Interviewer: A helical phenylalanine stands out at this site on the target, a BetR domain protein from Negativicutes. The binder is an antibody Fv, numbered sequentially along each chain.

Target: MFNKHKFKASIIAAGMNMEDVANFLGLNTSTLYRKINGSSDFTRIEIKKIQDLLNLDMCKIGEIFFT

Starting antibody: VH: QVQLQQSGPRLVRPSQTLSLTCAISGDSVSNSRASSSWIRQSPSRGLEWLGRTYYAFIWLNDYAVSVKSRITVNPDTSRNQFTLQLNSVTPEDTALYYCARVVKISKDREEHYWGQGTLVTVSS VL: QSALTQPASVSGSPGQSITISCTGTSSDIGDSDQVSWYQQHPDKAPKVLLYDVSKRASGVSSRFSGSKSGNTASLTISGLQAEDQADYHCSSKNDDHEFVFGGGTKLTVL

Computed backbone of the complex, before any changes:
Amino acid sequence: MFNKHKFKASIIAAGMNMEDVANFLGLNTSTLYRKINGSSDFTRIEIKKIQDLLNLDMCKIGEIFFT
Amino acid sequence: QVQLQQSGPRLVRPSQTLSLTCAISGDSVSNSRASSSWIRQSPSRGLEWLGRTYYAFIWLNDYAVSVKSRITVNPDTSRNQFTLQLNSVTPEDTALYYCARVVKISKDREEHYWGQGTLVTVSS
Amino acid sequence: QSALTQPASVSGSPGQSITISCTGTSSDIGDSDQVSWYQQHPDKAPKVLLYDVSKRASGVSSRFSGSKSGNTASLTISGLQAEDQADYHCSSKNDDHEFVFGGGTKLTVL
């Protein structure tokens, strides 16, 4: 289960906005918002890219993407 | 005005490394709204995307699974270019190679640029 | 084989509308909002017509339109003209972040 509040907090803490994240993932902004709002899922490669961008450990990945 | 100019050899022997260069004018290879790709075309397989590099806080690559073990695409910020290296080539790698860029100008607009193409023959 | 399936050829007369299909899996087409269409004349590099399914590239005639339904993307050319005779390629960014192409469609204007 995706936790959008923890996700957004992590992005803000890294000094990024959602356009930056969409560009990093190679997604259109509308697609990113659909994933954030639960209308579609993040793929395994997208989660890996986010992990690398934010230097997240497995505990934090679990809190954001797999509650 | 963005332009892409390709260079590299036209003949490569089997088992060698194919190296091509794509020089960019009118934009930076490190433009964070841009993505730089290599695409090849052959009569038997049509168009094939090989891989790309792009900059978004860090440099990233995506590669086609069919060539992932043999390919590297690298930016060169000092020369404002990006390169293709394809290792261990066989005659099946004979193709017309293109570099291409996509630049997002705004959320609703992007521009596409293609190099002139380089026909590479892999043969003894 | 190509990841995306296109008809090998289509033909039409001047003034007609034609549609070229591009079919893939849910991963390759169904889930993608980055489907592009390219026109290629002999001995030339491909030229983008449409991107993001239906957005026309700069300078491209409104005679070209795109859509997607399920796992099939479509390019429609209305008011067919002699200069539309070319090869047409679809591509898509899939769930694995690879770009995949169709086999191409040769359009003949009769």
């Amino acid at each position: 289960m995706f936790n959008k509040h923890k996700f957004k907090a992590s992005i803000i803490a890294a000094g990024m906005n959602m356009e930056d994240v969409a560009n990093f993932l190679g997604l259109n902004t509308s697609t990113l918002y659909r994933k954030i709002n639960g209308s579609s899922d993040f793929t395994r490669i997208e989660i890996k890219k986010i992990q690398d961008l934010l230097n997240l450990d497995m505990c934090k990945i679990g809190e954001i993407f797999f509650t | 005005q963005v332009q892409l100019q390709q260079s590299g050899p036209r003949l490569v022997r089997p088992s060698q490394t194919l190296s091509l260069t794509c020089a960019i004018s009118g934009d930076s290879v490190s433009n964070s709204r841009a993505s730089s790709s290599w695409i090849r075309q052959s009569p038997s397989r049509g168009l094939e995307w090989l891989g790309r590099t792009y900059y978004a806080f860090i440099w990233l690559n995506d590669y086609a699974v069919s060539v992932k073990s043999r390919i590297t695409v690298n930016p060169d910020t000092s020369r404002n270019q990006f390169t293709l290296q394809l290792n261990s080539v066989t005659p099946e790698d004979t193709a017309l190679y293109y570099c291409a860029r996509v630049v997002k100008i705004s959320k609703d607009r992007e521009e596409h640029y293609w190099g002139q193409g380089t026909l590479v023959t892999v043969s003894s | 084989q190509s990841a995306l399936t296109q008809p090998a050829s289509v033909s039409g007369s001047p003034g007609q509308s034609i549609t070229i299909s591009c079919t893939g899996t849910s991963s390759d087409i169904g889930d993608s909002d980055q489907v592009s269409w390219y026109q290629q004349h002999p001995d030339k590099a491909p030229k983008v017509l449409l991107y993001d399914v239906s957005k026309r590239a700069s300078g491209v005639s409104s005679r070209f339109s795109g859509s997607k339904s399920g796992n099939t993307a479509s390019l429609t050319i209305s008011g067919l003209q002699a200069e539309d005779q070319a090869d047409y390629h679809c591509s898509s960014k899939n769930d694995d972040h690879e770009f995949v192409f169709g086999g191409g469609t040769k359009l003949t204007v009769l």

How should I read the comparisons?

Designer: Every structure and binding effect here is predicted by computation, not measured. Each design is compared with the parent sequence, the best so far, and its edits carry forward only if it ranks higher.

Interviewer: What happens with heavy-chain Tyr54Ile + light-chain Gln34Ser?

Designer: It ranks lower. In the parent sequence, the tyrosine hydrogen-bonds to target Lys49 and the Phe24 backbone, and the glutamine to the Gly26 backbone. The shorter replacements may lose these bonds, but the complex cannot be modelled reliably.

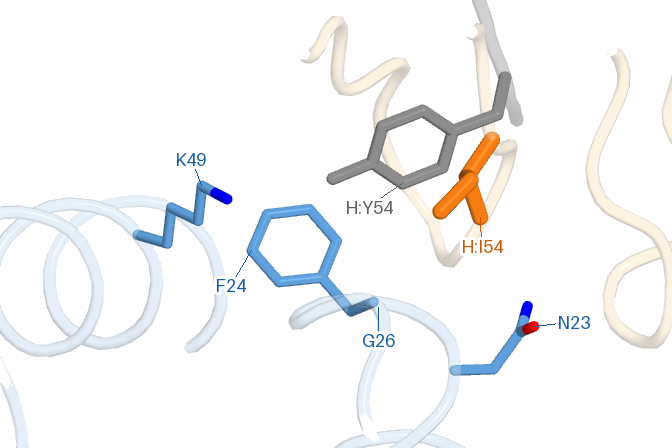
Heavy-chain Tyr54Ile, with the old side chain gray, the new one orange, and target Asn23, Phe24, Gly26 and Lys49 blue. Here and below, any dashes link polar atoms that lie close in one sampled model; the text goes by what most predictions agree on, which may be fewer bonds.

Interviewer: And heavy-chain Ser32Asn + light-chain Lys93Ser?

Designer: The pair is predicted to be neutral, so the parent sequence stays. The asparagine keeps a backbone hydrogen bond to target Asn23. The lysine's bond to the target Gly26 backbone disappears, suggesting it is dispensable.

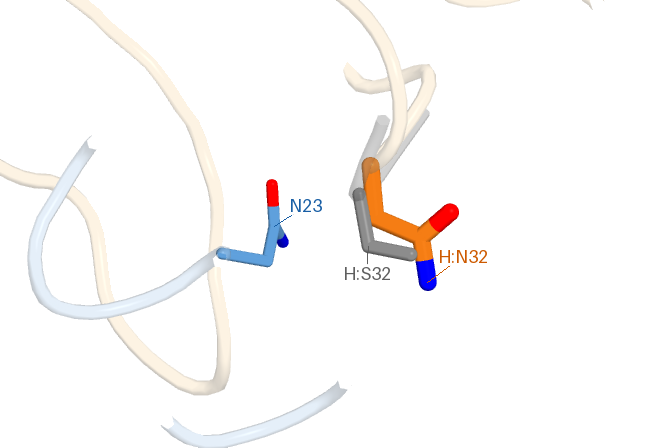
Heavy-chain Ser32Asn beside target Asn23.

Interviewer: What about light-chain Asp33Asn + Lys93Arg?

Designer: The calculation disfavors it. The aspartate hydrogen-bonds to target Thr31 and forms a salt bridge with Arg34. Asparagine lacks the charge for that bridge, a plausible cost, though there is no dependable structure and the arginine may contribute.

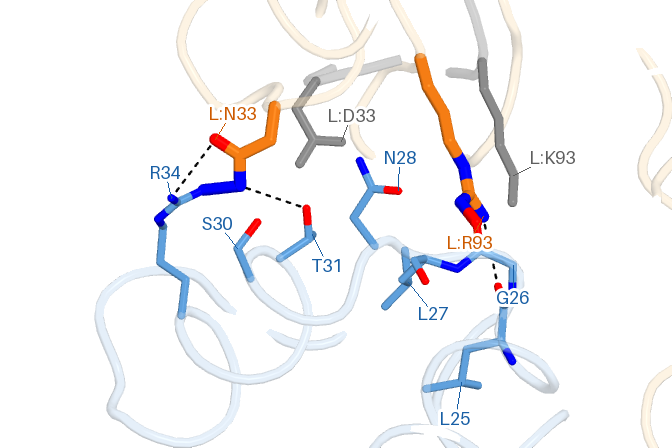
Light-chain Asp33Asn + Lys93Arg with target Gly26, Thr31 and Arg34.

Interviewer: How does heavy-chain Ala56Ser + light-chain Lys93Leu fare?

Designer: It ranks higher and becomes the parent sequence. Serine keeps alanine's packing against target Asn23 and Phe24 and adds a hydrogen bond to the Phe24 backbone. Leucine gives up lysine's bond to the target Gly26 backbone, which heavy-chain Arg52 now engages. Either edit could be responsible.

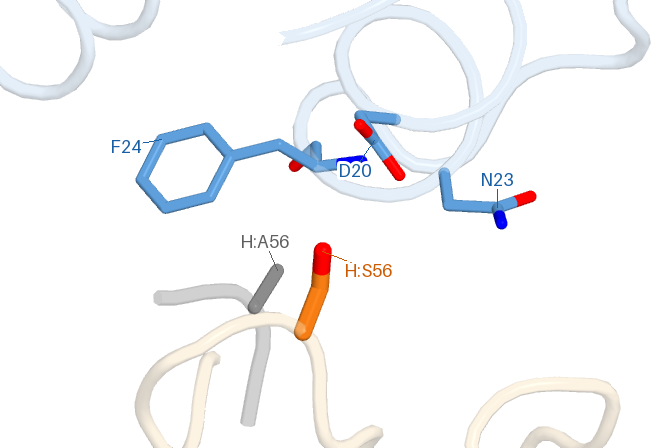
Heavy-chain Ala56Ser with target Asp20, Asn23 and Phe24.

Interviewer: And light-chain Asp31Thr + Asp52Gly?

Designer: This ranks lower. The threonine gains a backbone hydrogen bond to target Arg34, but glycine has no side chain to keep the bond to target Asn28, which may outweigh that gain.

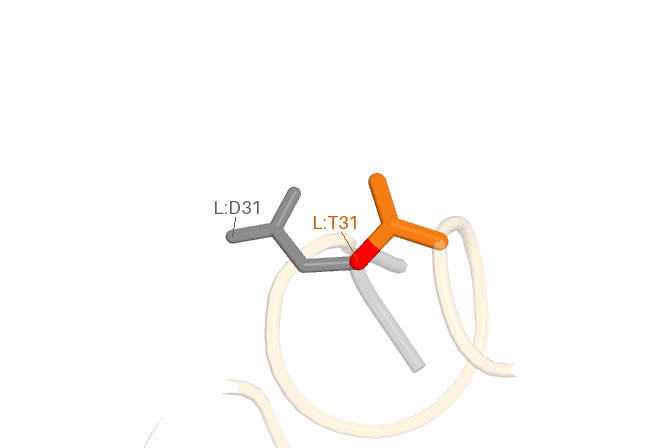
Light-chain Asp31Thr, with no target residue near enough to draw.

Interviewer: What of heavy-chain Ser32Leu + light-chain His97Phe?

Designer: It is strongly disfavored. The serine only grazes target Asn23, whereas the histidine hydrogen-bonds to target Glu46 and the Leu25 backbone. A phenylalanine ring can make neither bond, although without a trustworthy structure that explanation is tentative.

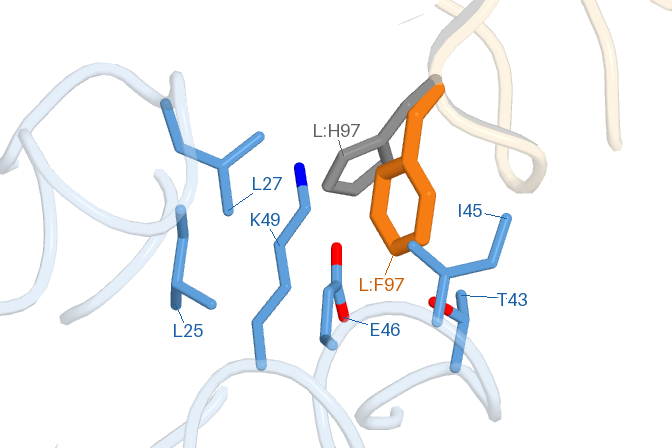
Light-chain His97Phe overlaid on the parent sequence's pose, near target Leu25, Ile45 and Glu46.

Interviewer: How about heavy-chain Ile58Lys + light-chain Ser32Tyr?

Designer: The pair is predicted to be beneficial, and both edits carry forward. Lysine still lies against target Phe24, while its charged tip pairs with target Asp52. Where serine had no stable contact, the larger tyrosine rests against target Leu27, Thr31 and Lys35 and hydrogen-bonds to Lys35 and Glu46. Both plausibly help.

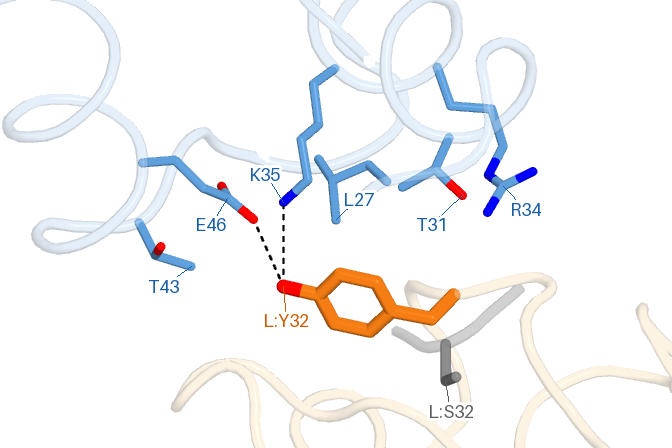
Light-chain Ser32Tyr among target Leu27, Thr31, Lys35 and Glu46.

Interviewer: And heavy-chain Tyr54Arg + Phe57Leu?

Designer: That ranks far lower. Arginine still bonds to the target backbone but brings positive charge near target Lys49. Leucine only skims the largely nonpolar patch that phenylalanine covers, target Met16, Asp20, Phe24 and Leu53. Repulsion and looser packing may both count.

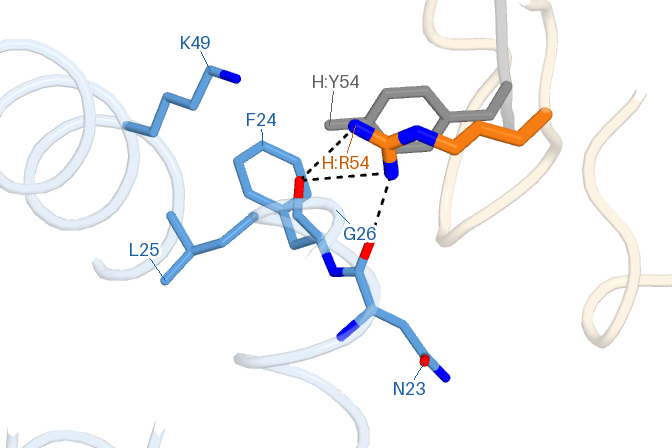
Heavy-chain Tyr54Arg with target Asn23, Phe24 and Lys49.

Interviewer: What does heavy-chain Arg33Lys + light-chain Asp52Gln do?

Designer: It is predicted to be strongly deleterious. Lysine gains a salt bridge with target Glu19, but glutamine touches target Asn28 without aspartate's hydrogen bond, and light-chain Tyr32 loses its bond to target Lys35. Those losses may explain only part of so large a drop.

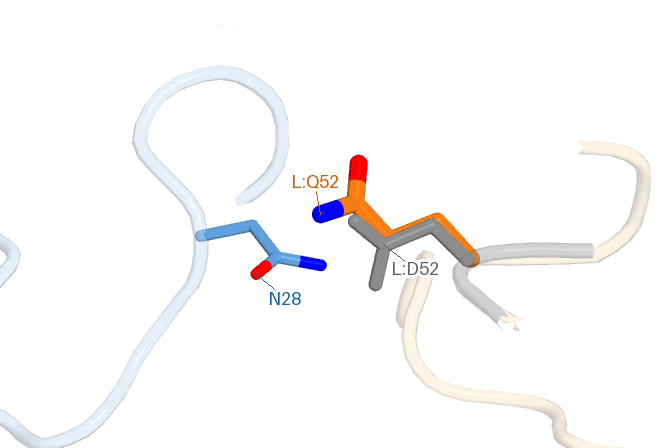
Light-chain Asp52Gln beside target Asn28.

Interviewer: And heavy-chain Tyr54Leu + Phe57Asp?

Designer: The calculation heavily disfavors it. Leucine loses the hydrogen bond to the target Phe24 backbone and the packing against Gly26. Aspartate all but leaves the nonpolar patch, which probably suits a ring better than a small charged group.

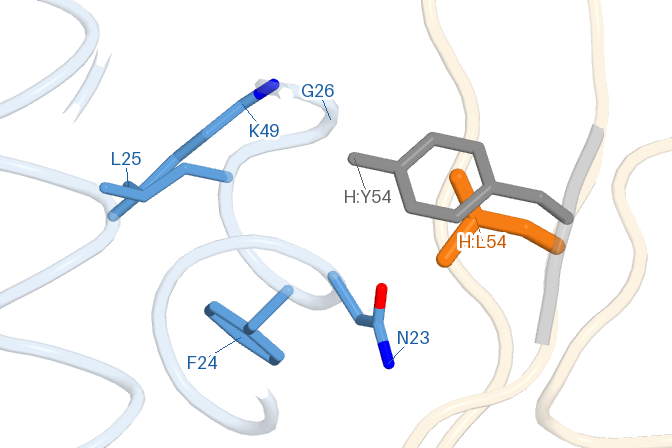
Heavy-chain Tyr54Leu with target Asn23, Phe24 and Gly26.

Interviewer: Where does light-chain Tyr32Glu + Asp96Tyr land?

Designer: It ranks lower. Glutamate keeps only a glancing contact with target Thr31, losing the ring's packing and hydrogen bonds. The new tyrosine merely brushes target Ile45, so it seems to offer little in return.

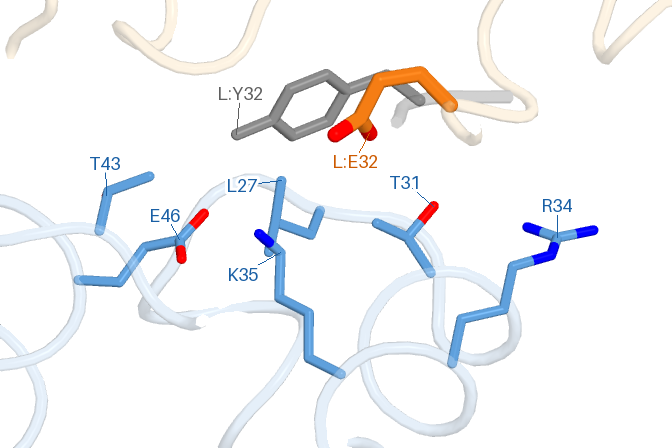
Light-chain Tyr32Glu with target Thr31, Lys35 and Glu46.

Interviewer: What about heavy-chain Ser56Tyr + light-chain His97Tyr?

Designer: It ranks far lower. The heavy-chain tyrosine gains a hydrogen bond to target Asp20. The light-chain tyrosine keeps histidine's bond to the target Leu25 backbone but loses those to Glu46 and Lys49, and light-chain Tyr32 loses hold of target Thr31 and Lys35. The cost may therefore lie on the light-chain side.

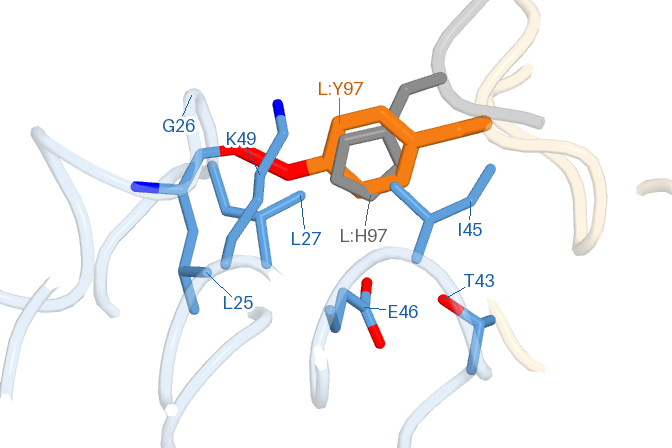
Light-chain His97Tyr with target Leu25, Glu46 and Lys49.

Interviewer: And heavy-chain Arg33Ser + light-chain Phe99Tyr?

Designer: It is disfavored. The arginine hardly reaches target Glu19, and neither light-chain ring has a lasting target contact, so direct contacts do not explain this.

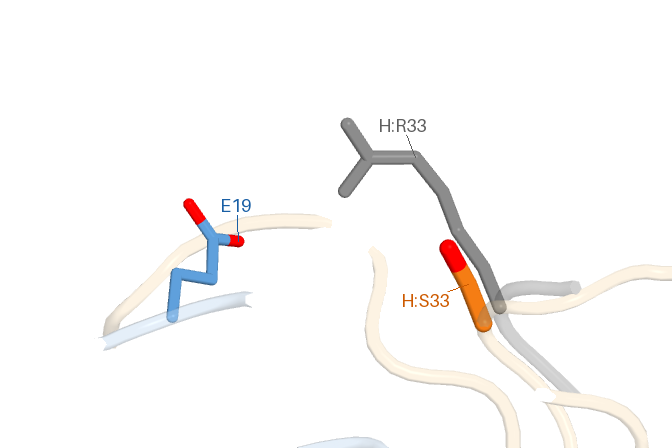
Heavy-chain Arg33Ser near target Glu19.

Interviewer: How does heavy-chain Ser56Tyr + light-chain Gln34Glu compare?

Designer: It is favored by the calculation and becomes the parent sequence. Tyrosine spreads over target Asp20, Asn23 and Phe24, hydrogen-bonding to the first two. Glutamate keeps the bond to the target Asn28 backbone and adds one to Thr31. Neither edit is isolated, but this strengthens the suspicion that light-chain His97Tyr drives the earlier pairing's drop.

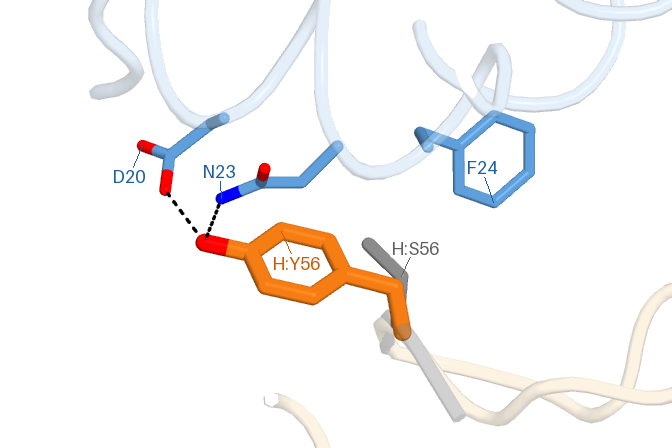
Heavy-chain Ser56Tyr with target Asp20, Asn23 and Phe24.

Interviewer: And light-chain Asp33Asn + Glu34Ser?

Designer: The prediction is strongly deleterious. The salt bridge to target Arg34 goes, along with hydrogen bonds to Asn28, Ser30 and Thr31. Asparagine is about aspartate's size, so charge probably matters, while serine may be too short to replace glutamate.

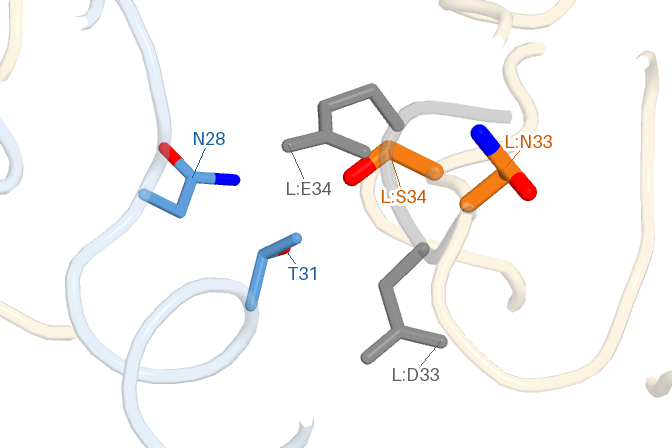
Light-chain Asp33Asn + Glu34Ser near target Asn28 and Thr31, with the old binder overlaid on the new pose.

Interviewer: What happens with heavy-chain Tyr54Asn + light-chain His97Arg?

Designer: It ranks much lower. Asparagine loses tyrosine's bonds to target Phe24, Gly26 and Lys49, probably for lack of reach. Arginine loses histidine's bond to target Glu46 and puts a like charge beside Lys49.

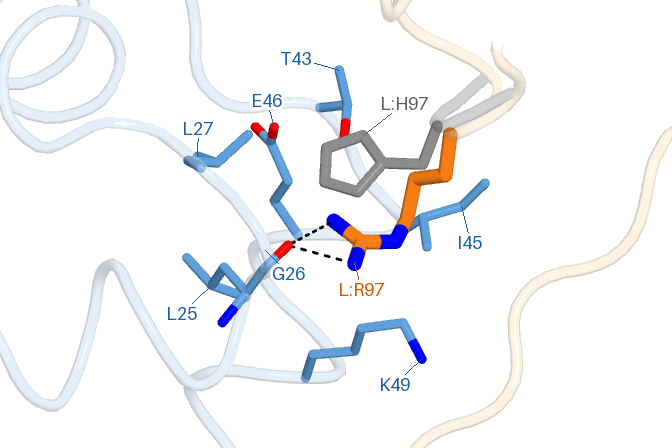
Light-chain His97Arg with target Leu25, Glu46 and Lys49.

Interviewer: And light-chain Glu34His + Asp96Arg?

Designer: This is strongly disfavored. Histidine loses the bond to target Thr31 but engages Asn28 well, and arginine scarcely meets Ile45, so contacts explain little. Removing two negative charges may be costly at a site bearing target Arg34, Lys35 and Lys49.

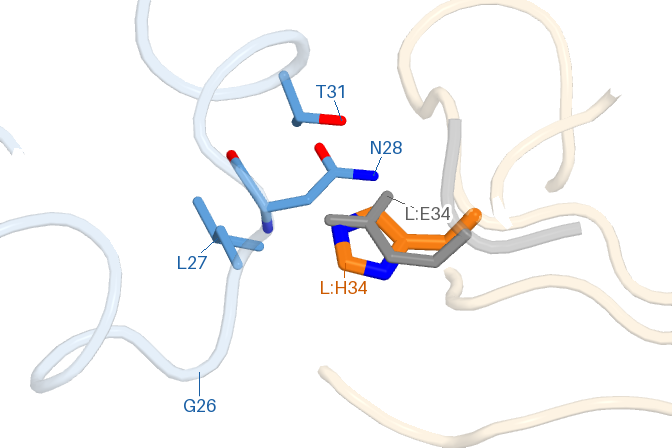
Light-chain Glu34His with target Leu27, Asn28 and Thr31.

Interviewer: What about heavy-chain Leu60Ser + light-chain Tyr32Leu?

Designer: It ranks far lower. Serine gives up most of the packing against target Phe24, and the new leucine loses tyrosine's hold on target Thr31 and Lys35. Both replacements may be too small.

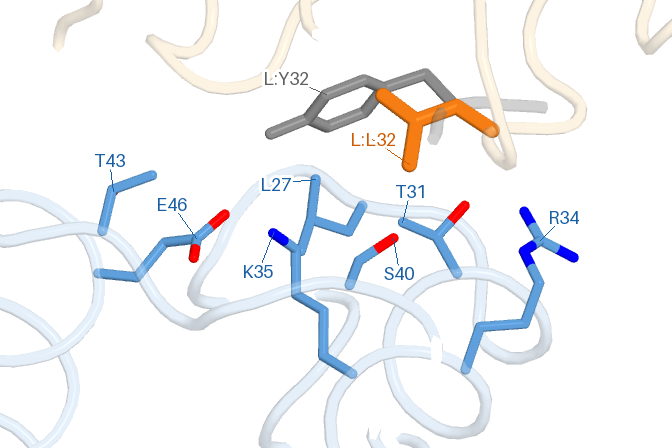
Light-chain Tyr32Leu with target Thr31, Arg34 and Lys35.

Interviewer: Which design ranks highest overall?

Designer: The one carrying heavy-chain Ala56Tyr + Ile58Lys and light-chain Ser32Tyr + Gln34Glu + Lys93Leu, which ranks far above the start.

Its sequence: VH: QVQLQQSGPRLVRPSQTLSLTCAISGDSVSNSRASSSWIRQSPSRGLEWLGRTYYYFKWLNDYAVSVKSRITVNPDTSRNQFTLQLNSVTPEDTALYYCARVVKISKDREEHYWGQGTLVTVSS VL: QSALTQPASVSGSPGQSITISCTGTSSDIGDYDEVSWYQQHPDKAPKVLLYDVSKRASGVSSRFSGSKSGNTASLTISGLQAEDQADYHCSSLNDDHEFVFGGGTKLTVL

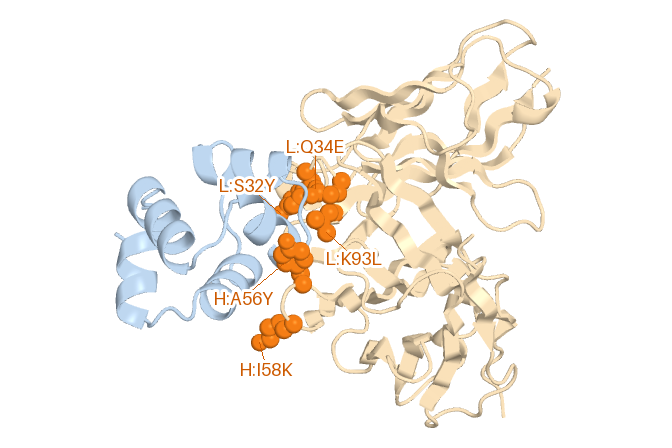
The whole final complex, target pale blue and binder pale orange, with side chains that differ from the start as orange spheres.

Interviewer: So what does this target want from a binder?

Designer: The predictions favor surrounding target Phe24 with the second heavy-chain binding loop. There, Tyr54 bonds to the target backbone, Tyr56 combines packing with hydrogen bonds, Phe57 and Leu60 supply nonpolar surface, and Lys58 reaches target Asp52.

On the light-chain side, they favor a hydrogen-bonding ring at 32 against target Lys35, an acid at 33 for target Arg34, and acidic hydrogen-bond acceptors at 34 and 52 around target Asn28. Histidine suits light-chain 97, where it bonds to both target Glu46 and the Leu25 backbone.

They disfavor designs that shrink the interface aromatics, remove those acids, swap that histidine for a larger ring, or add arginine near target Lys49. Because the edits come in pairs, each single-position preference remains an inference.